# Substitutions in a nanobody directed at a bacterial PilZ domain-containing protein

The target was a bacterial PilZ domain-containing protein, with the sequence: MSLFGSKSAVEPDRRVGARRPANARGVVCAPGLETACLIVDLSDAGMKLRLDRGGALPREVVVVDVAAGVAYPATVVWQRGQEAGLRQTGAKSLRGLAPARLIPARDAWLRAGGR

The starting nanobody, numbered sequentially rather than by an antibody scheme, was: QVQLQESGGGLVQPGGSLRLSCAASGFTFSSSSMYWVRQAPEKGLEWVSTIMGALGVTYYKDSVKGRFTVSRDNAKNTLYLQMNSLKPEDAAQYYCAKYKDGEFGSPDDEEIDIYRGQGTQVTVSS

A model of the two together, with the target as the first chain:
């Protein structure tokens, strides 16, 4: 019985808590907004942030990963206190020639110590 | 459908090296972020490393930083993990993983579904 009839008990289900990068230092940018955050989870479709401050985010933001030197244009999907879930459309490099629309994010990156 | 197949595990001495491979199919590999996770006996799955689809930005668990290198070959639809300076605490079943699209839609979603393969065993012993 136990050798042949059991359900798969070898692995847990596909939902796991091991999905995130280790807390990457970031900055959330929008007109009139520049605030530190941690990028606590990241995927092709989105990211989860922990904000230093609990003020409401505008719907459209750019999230800067300081160490990586990249910007993620993003839309806020939900916010609860200092946590926010965002949909992102793909990283853009802040090194070299940055598009004009990303200059505010590049400036924020540099202010945060990006190099 | 998403298919992932890990290989390259084995038995090494402390300080040794292994290179894991993950063959991927059933999705657009070149634009997808890919993950390495591991599971030791009687423990949950533990995130090890990420390589993003766009620009190939990489992230590592602190305990493996400087020792492990994740990379990809988009022409071969293959993900790699080069593991150097292996320690006994690195012994685990290693899986490559892809997260399902559309994650982070609710603050109550504390778990994210992943696709993963069958895994490959890494054993570190003297």
């Amino acid at each position: 019985m136990s050798l042949f009839g059991s359900k798969s008990a070898v692995e847990p289900d596909r939902r796991v808590g091991a999905r995130r990068p280790a807390n990457a230092r970031g900055v959330v940018c929008a007109p009139g907004l520049e605030t530190a955050c941690l990028i606590v989870d990241l995927s092709d479709a989105g990211m989860k942030l922990r904000l230093d401050r609990g003020g409401a985010l505008p719907r459209e933001v750019v999230v800067v990963d300081v160490a990586a030197g990249v910007a993620y244009p993003a839309t806020v999907v939900w916010q609860r206190g200092q946590e926010a879930g965002l949909r992102q459309t793909g990283a853009k490099s802040l090194r070299g020639l940055a598009p004009a629309r990303l200059i505010p994010a590049r400036d924020a990156w540099l202010r945060a110590g990006g190099r | 459908q998403v298919q992932l197949q890990e290989s390259g595990g084995g038995l090494v001495q402390p300080g040794g090296s292994l290179r894991l491979s993950c063959a991927a199919s059933g999705f657009t590999f070149s634009s997808s972020s890919m993950y390495w996770v591991r599971q030791a006996p009687e423990k949950g799955l533990e995130w090890v490393s990420t390589i993003m689809g766009a620009l190939g930005v990489t992230y590592y668990k602190d305990s493996v930083k400087g020792r492990f290198t994740v990379s990809r070959d988009n022409a071969k639809n293959t993900l790699y993990l080069q593991m150097n300076s292996l320690k006994p605490e690195d012994a685990a079943q290693y899986y490559c993983a892809k997260y399902k699209d559309g994650e982070f839609g609710s603050p109550d979603d504390e778990e994210i579904d992943i696709y993963r393969g069958q895994g490959t065993q890494v054993t570190v012993s003297s």

All structures, and all effects of substitutions on binding, were computed rather than measured.

## 1. Position 107

The first variant changed P to D at position 107 in CDR3, where the proline lay against target W78 and R80. The substitution was predicted to impair binding, and the starting design remained the baseline. The variant could not be placed reliably on the target. A carboxylate probably suited the tryptophan surface less well than the rigid, nonpolar proline ring, despite the nearby arginine.

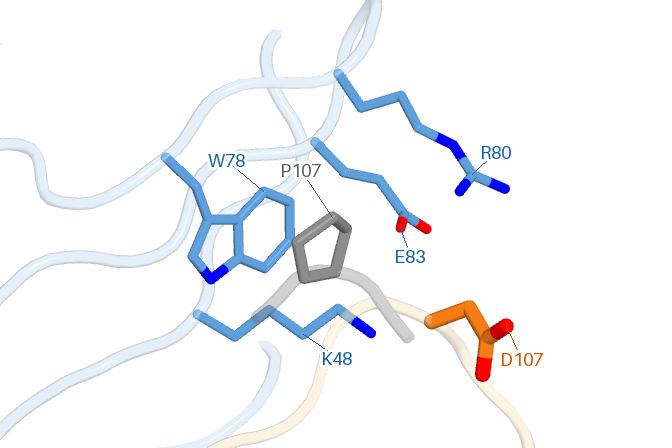
P (gray) to D (orange) at position 107, overlaid on the baseline pose, with target K48, W78, R80 and E83 in blue. Only one of the repeated predictions is pictured each time, with dashes for its possible hydrogen bonds; the text goes by what most predictions agree on, which may be fewer bonds.

## 2. Position 102

G to D at position 102 replaced a CDR3 glycine that only grazed target A45. The modelled interaction got stronger, and the variant became the baseline. The aspartate brushed target S43, A45 and G46, while binder Y59 lost its packing against target D65. These light contacts did not explain the gain.

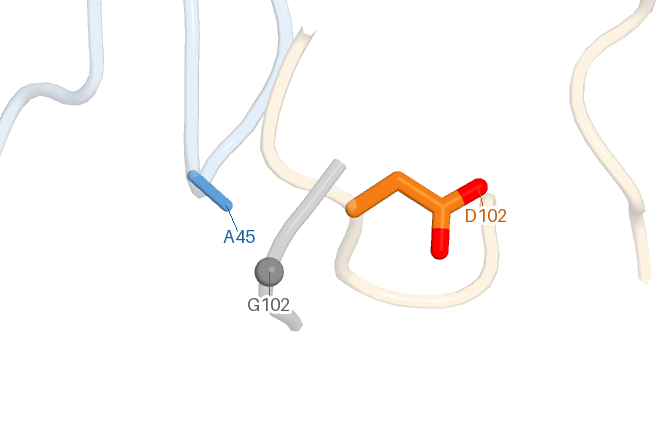
G to D at position 102, beside target A45.

## 3. Positions 33 and 106

This variant combined S to D at position 33 in CDR1 with S to D at position 106 in CDR3. S33 had hydrogen-bonded to target D44 through both backbone and side chain, whereas S106 scarcely reached target W78. The pair came out far behind in the prediction and was discarded. No dependable binding arrangement emerged. Repulsion between the new D33 and target D44 was a plausible cause, although neither substitution was examined alone.

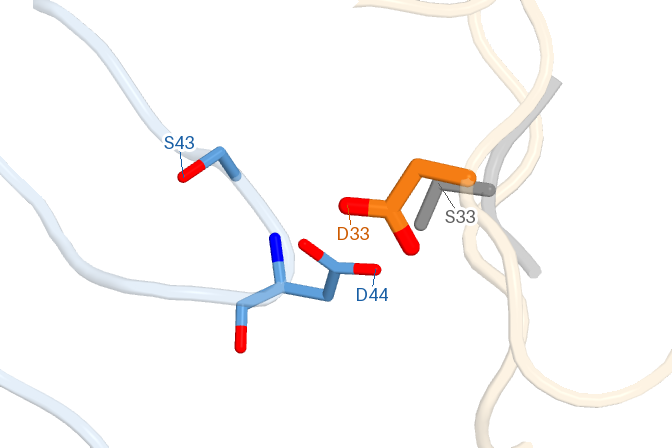
S to D at position 33, with target S43 and D44.

## 4. Tryptophan at position 111

E to W at position 111 replaced a CDR3 glutamate that rested against target R14 and V16 in the baseline. Predicted binding was essentially unchanged, so the glutamate stayed. The tryptophan contacted target R15 and V16, and binder I114 also picked up V16. The large ring appeared to trade one set of contacts for another of similar value.

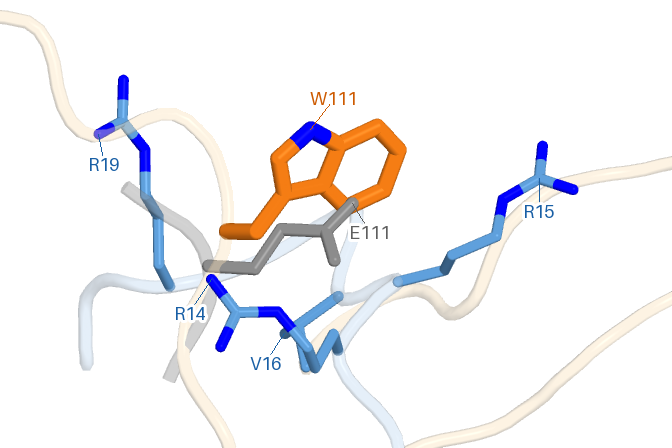
E to W at position 111, with target R14, R15, V16 and R19.

## 5. Arginine at position 111

E to R at position 111 reversed the charge of the same residue beside target R14 and V16. The variant came out about level in the prediction and was not adopted. The arginine lay against target R15, and binder Y59 gained contact with target A22. Tolerance of either charge among target arginines suggested that this side chain contributed little electrostatically.

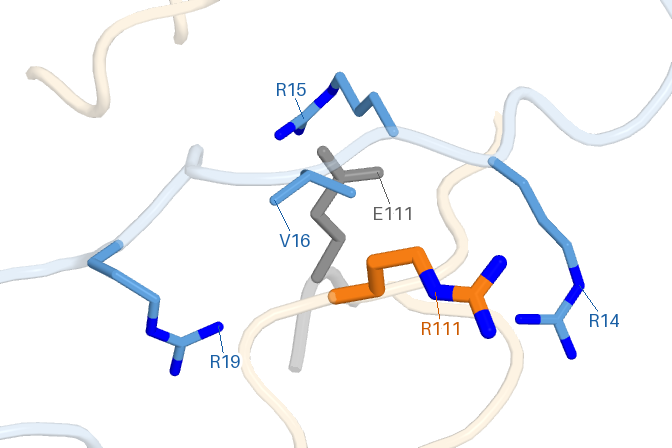
E to R at position 111, with target R14, R15, V16 and R19.

## 6. Positions 107 and 111

P to Y at position 107 was paired with E to D at position 111. The proline had contacted target W78 and R80, and the glutamate target R14 and V16. The predicted effect was strongly negative, and the baseline stood. The modelled complex was too uncertain for contacts to be assigned. Given the earlier tolerance at position 111, loss of the proline seemed the likelier cause, though it was not isolated.

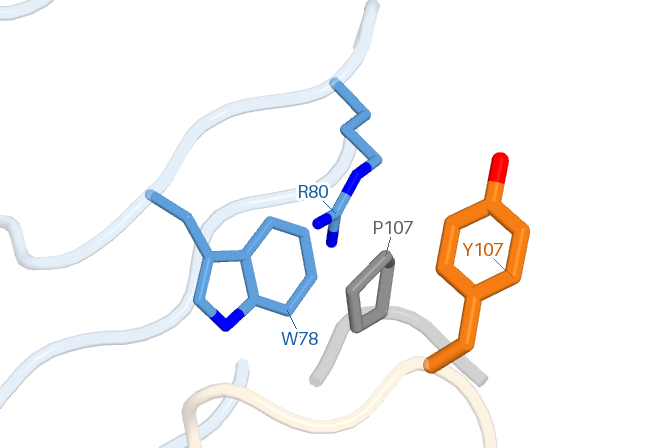
P to Y at position 107, with target W78 and R80.

## 7. Positions 53 and 115

G to S at position 53 in CDR2 accompanied Y to F at position 115 in CDR3. The old residues made only marginal contact with target D44 and V10, respectively. Together the substitutions were predicted to improve binding, and both entered the baseline. S53 formed a hydrogen bond to target D44, F115 settled against target E11, and binder Y59 gained contact with target A22. A small hydroxyl donor would suit the D44 carboxylate, but its share could not be separated from that of the phenylalanine.

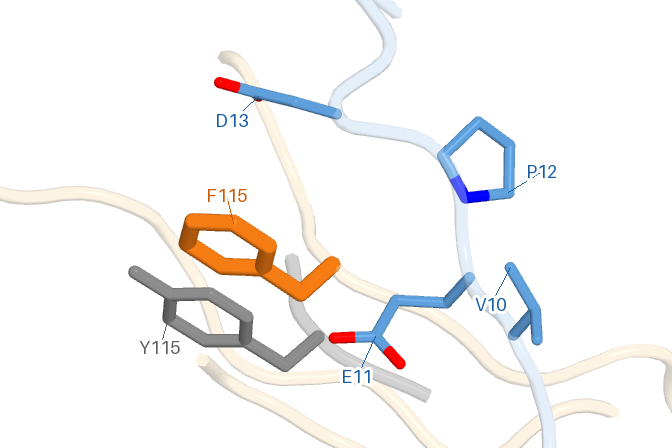
Y to F at position 115, with target V10, E11, P12 and D13.

## 8. Positions 54, 99, 101 and 105

This variant changed A to G at position 54 in CDR2 and, in CDR3, Y to R at position 99, D to N at position 101 and G to N at position 105. A54 had skimmed target A91, and G105 target V77 and W78; Y99 and D101 had no persistent partner. The combination came out ahead in the prediction and became the baseline.

The nanobody shifted on the target. R99 formed a salt bridge with target D41 and lay against S43, whereas G54 and N101 made no lasting contact and N105 only light ones. Binder L45 and D102 gained main-chain hydrogen bonds with target G17 and G46, respectively. Binder I112 moved from target R19 to V16, and F115 lost its packing against target E11. The new charge pair and backbone bonds probably helped, although no single substitution could be credited.

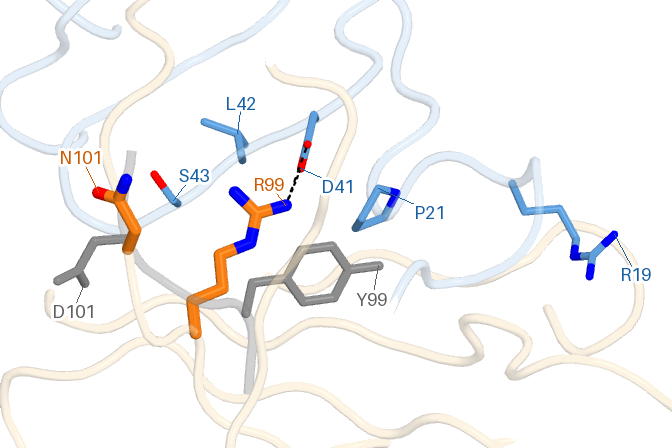
Y to R at position 99 and D to N at position 101, with target R19, P21, D41, L42 and S43.

## 9. Positions 55 and 102

L to V at position 55 in CDR2 was combined with D to Y at position 102. The leucine had covered target A91, K92 and S93. D102 had hydrogen-bonded through its backbone to target S43 and G46, while sitting close to the like-charged D44. The modelled interaction got weaker, and neither substitution was kept. Each new residue retained little contact: V55 with target A91, and Y102 with target A45. The shorter reach of valine and the lost hydrogen bonds may have outweighed any relief of charge repulsion.

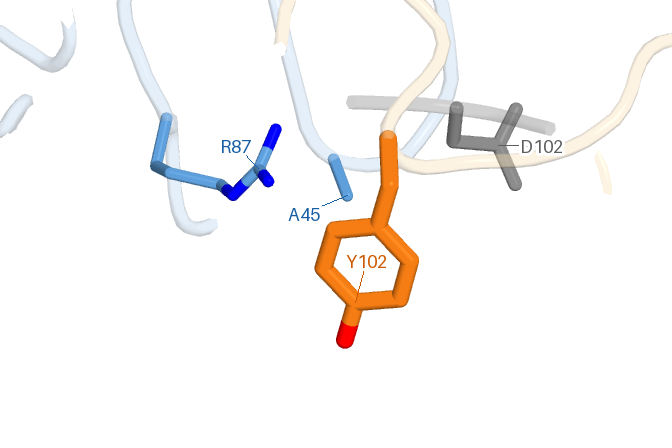
D to Y at position 102, with the baseline overlaid on the variant's pose, beside target A45 and R87.

## 10. Positions 33, 102, 106 and 113

The substitutions were S to R at position 33, D to S at position 102, S to T at position 106 and D to N at position 113. S33 had bonded to target D44, and D102 to target S43 and G46; S106 grazed target W78, and D113 in CDR3 had no stable contact. Binding was predicted to be severely impaired, leaving the baseline unchanged. Without a trustworthy model of the complex, the cause remained open. Arginine may have been too bulky for the serine's site, despite carrying a charge complementary to D44.

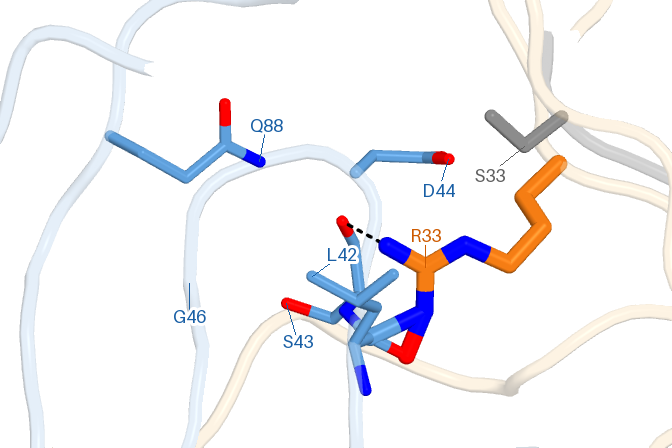
S to R at position 33, with target L42, S43, D44, G46 and Q88.

## 11. Positions 104 and 107

F to G at position 104 came with P to Y at position 107. F104, in CDR3, had lain across target D41 to S43 and G46 to K48, its backbone hydrogen-bonded to W78, while P107 contacted target W78 and R80. The variant fell far behind in the prediction and was dropped. G104 merely brushed target A45. Y107 occupied much of the vacated patch and hydrogen-bonded to target S43 and G46, but binder D102 lost its bonds to both. An aromatic ring supplied from elsewhere in the loop apparently could not replace the original arrangement.

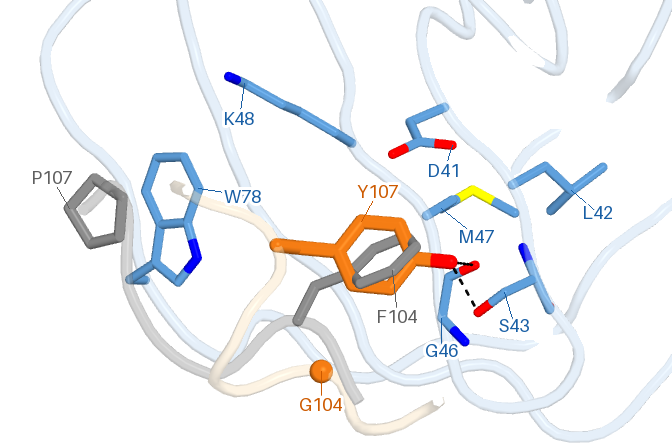
F to G at position 104 and P to Y at position 107, with target D41 to S43, G46 to K48 and W78.

## 12. Positions 55 and 113

L to Y at position 55 was joined by D to F at position 113. The leucine had rested on target A91 to S93, and the aspartate lacked a consistent partner. The predicted effect was negative, so the baseline was retained. Y55 kept the leucine's contacts and added target V70, while F113 hardly reached target E11. Elsewhere, binder V57 gained target A68, but binder W47 and M52 lost packing against target A22 and S43, and Y59 lost its hydrogen bond to target Y72. The added bulk may have unsettled the surrounding interface.

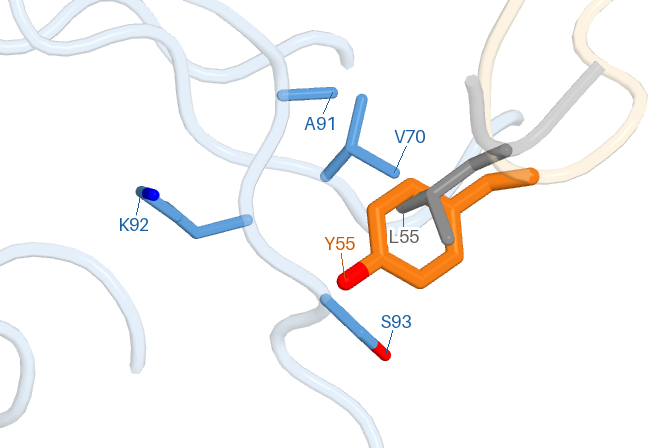
L to Y at position 55, with target V70, A91, K92 and S93.

## 13. Position 32

S to T at position 32 added a methyl group to a CDR1 residue in glancing contact with target D44. The predicted effect was roughly neutral, and the serine was kept. The threonine touched D44 just as lightly, and binder I112 lost contact with target V16. The position seemed peripheral enough to accept a conservative substitution.

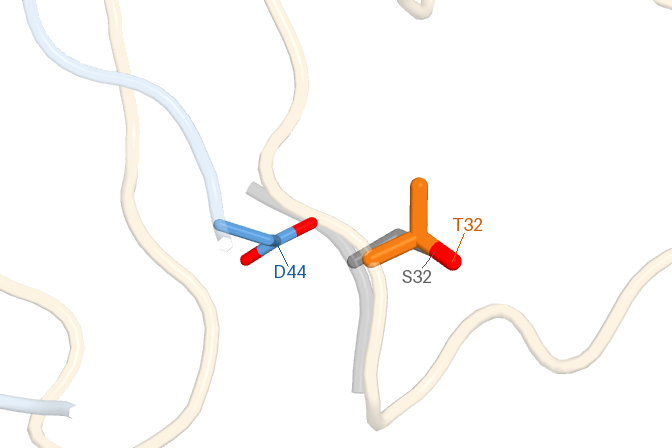
S to T at position 32, beside target D44.

## 14. Positions 33, 107, 108 and 110

This variant changed S to Q at position 33, P to Y at position 107, D to Q at position 108 and E to K at position 110. S33 had bonded to target D44, P107 had contacted target W78 and R80, and D108 and E110 had formed salt bridges with target R80 and R15, respectively. The modelled interaction got weaker, and the set was rejected.

Q33 still hydrogen-bonded to D44, Y107 kept the proline's partners, and the K110 backbone bonded to target R19. Both salt bridges disappeared, however, as did the bond between binder D102 and target G46. Removing acidic partners from the target's arginines plausibly contributed to the loss.

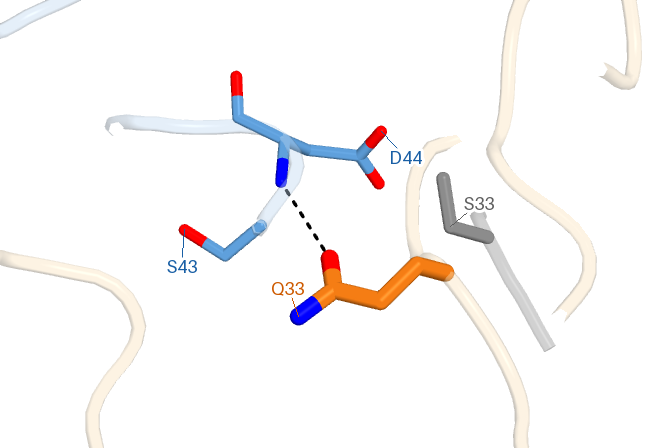
S to Q at position 33, with target S43 and D44.

## 15. Glutamine at position 111

E to Q at position 111 neutralized a residue that by now only skimmed target R15. The modelled interaction stayed about as strong, and the baseline was kept. The glutamine made the same faint contact, consistent with charge mattering little here.

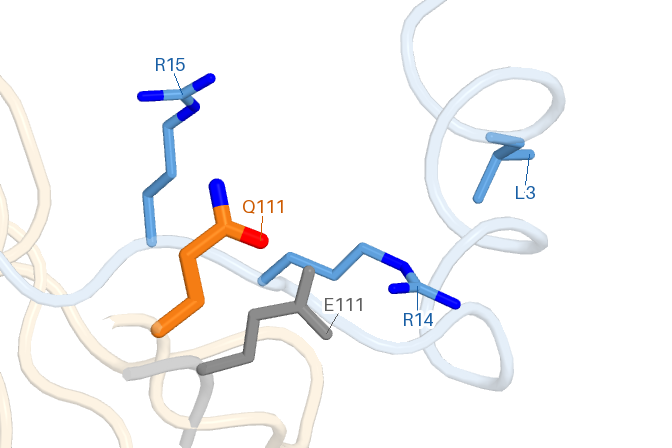
E to Q at position 111, with target L3, R14 and R15.

## The best design and what the predictions favored

Variant 8, which included the substitutions of variants 2 and 7, was the best overall. Its interface was modelled with confidence, and it came out far ahead of the starting design in the prediction.

Its sequence was: QVQLQESGGGLVQPGGSLRLSCAASGFTFSSSSMYWVRQAPEKGLEWVSTIMSGLGVTYYKDSVKGRFTVSRDNAKNTLYLQMNSLKPEDAAQYYCAKRKNDEFNSPDDEEIDIFRGQGTQVTVSS

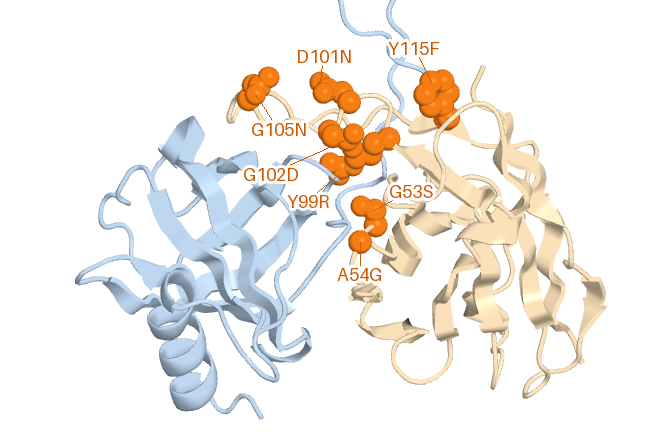
The final complex, with the target in pale blue, the nanobody in pale orange and side chains differing from the start as orange spheres.

The predictions favored a binder built around target D41 to K48: small hydroxyl side chains at positions 33 and 53 for D44, arginine at 99 for D41, aspartate at 102 with its backbone bonded to the target, and phenylalanine at 104 across the patch. Around this core, they favored leucine at 55, proline at 107 against target W78, and acidic residues at 108 and 110 facing target R80 and R15. Binder Y35, W47, M52 and Y59 added contacts but were never varied, while position 111 accepted diverse side chains.

The predictions argued against charged or larger residues at 33, shrinking or enlarging L55, removing the ring at 104, replacing P107 and giving up the CDR3 salt bridges. Most of these preferences were inferred from combined substitutions; only the gain from aspartate at 102 and the cost of aspartate at 107 were seen in isolation.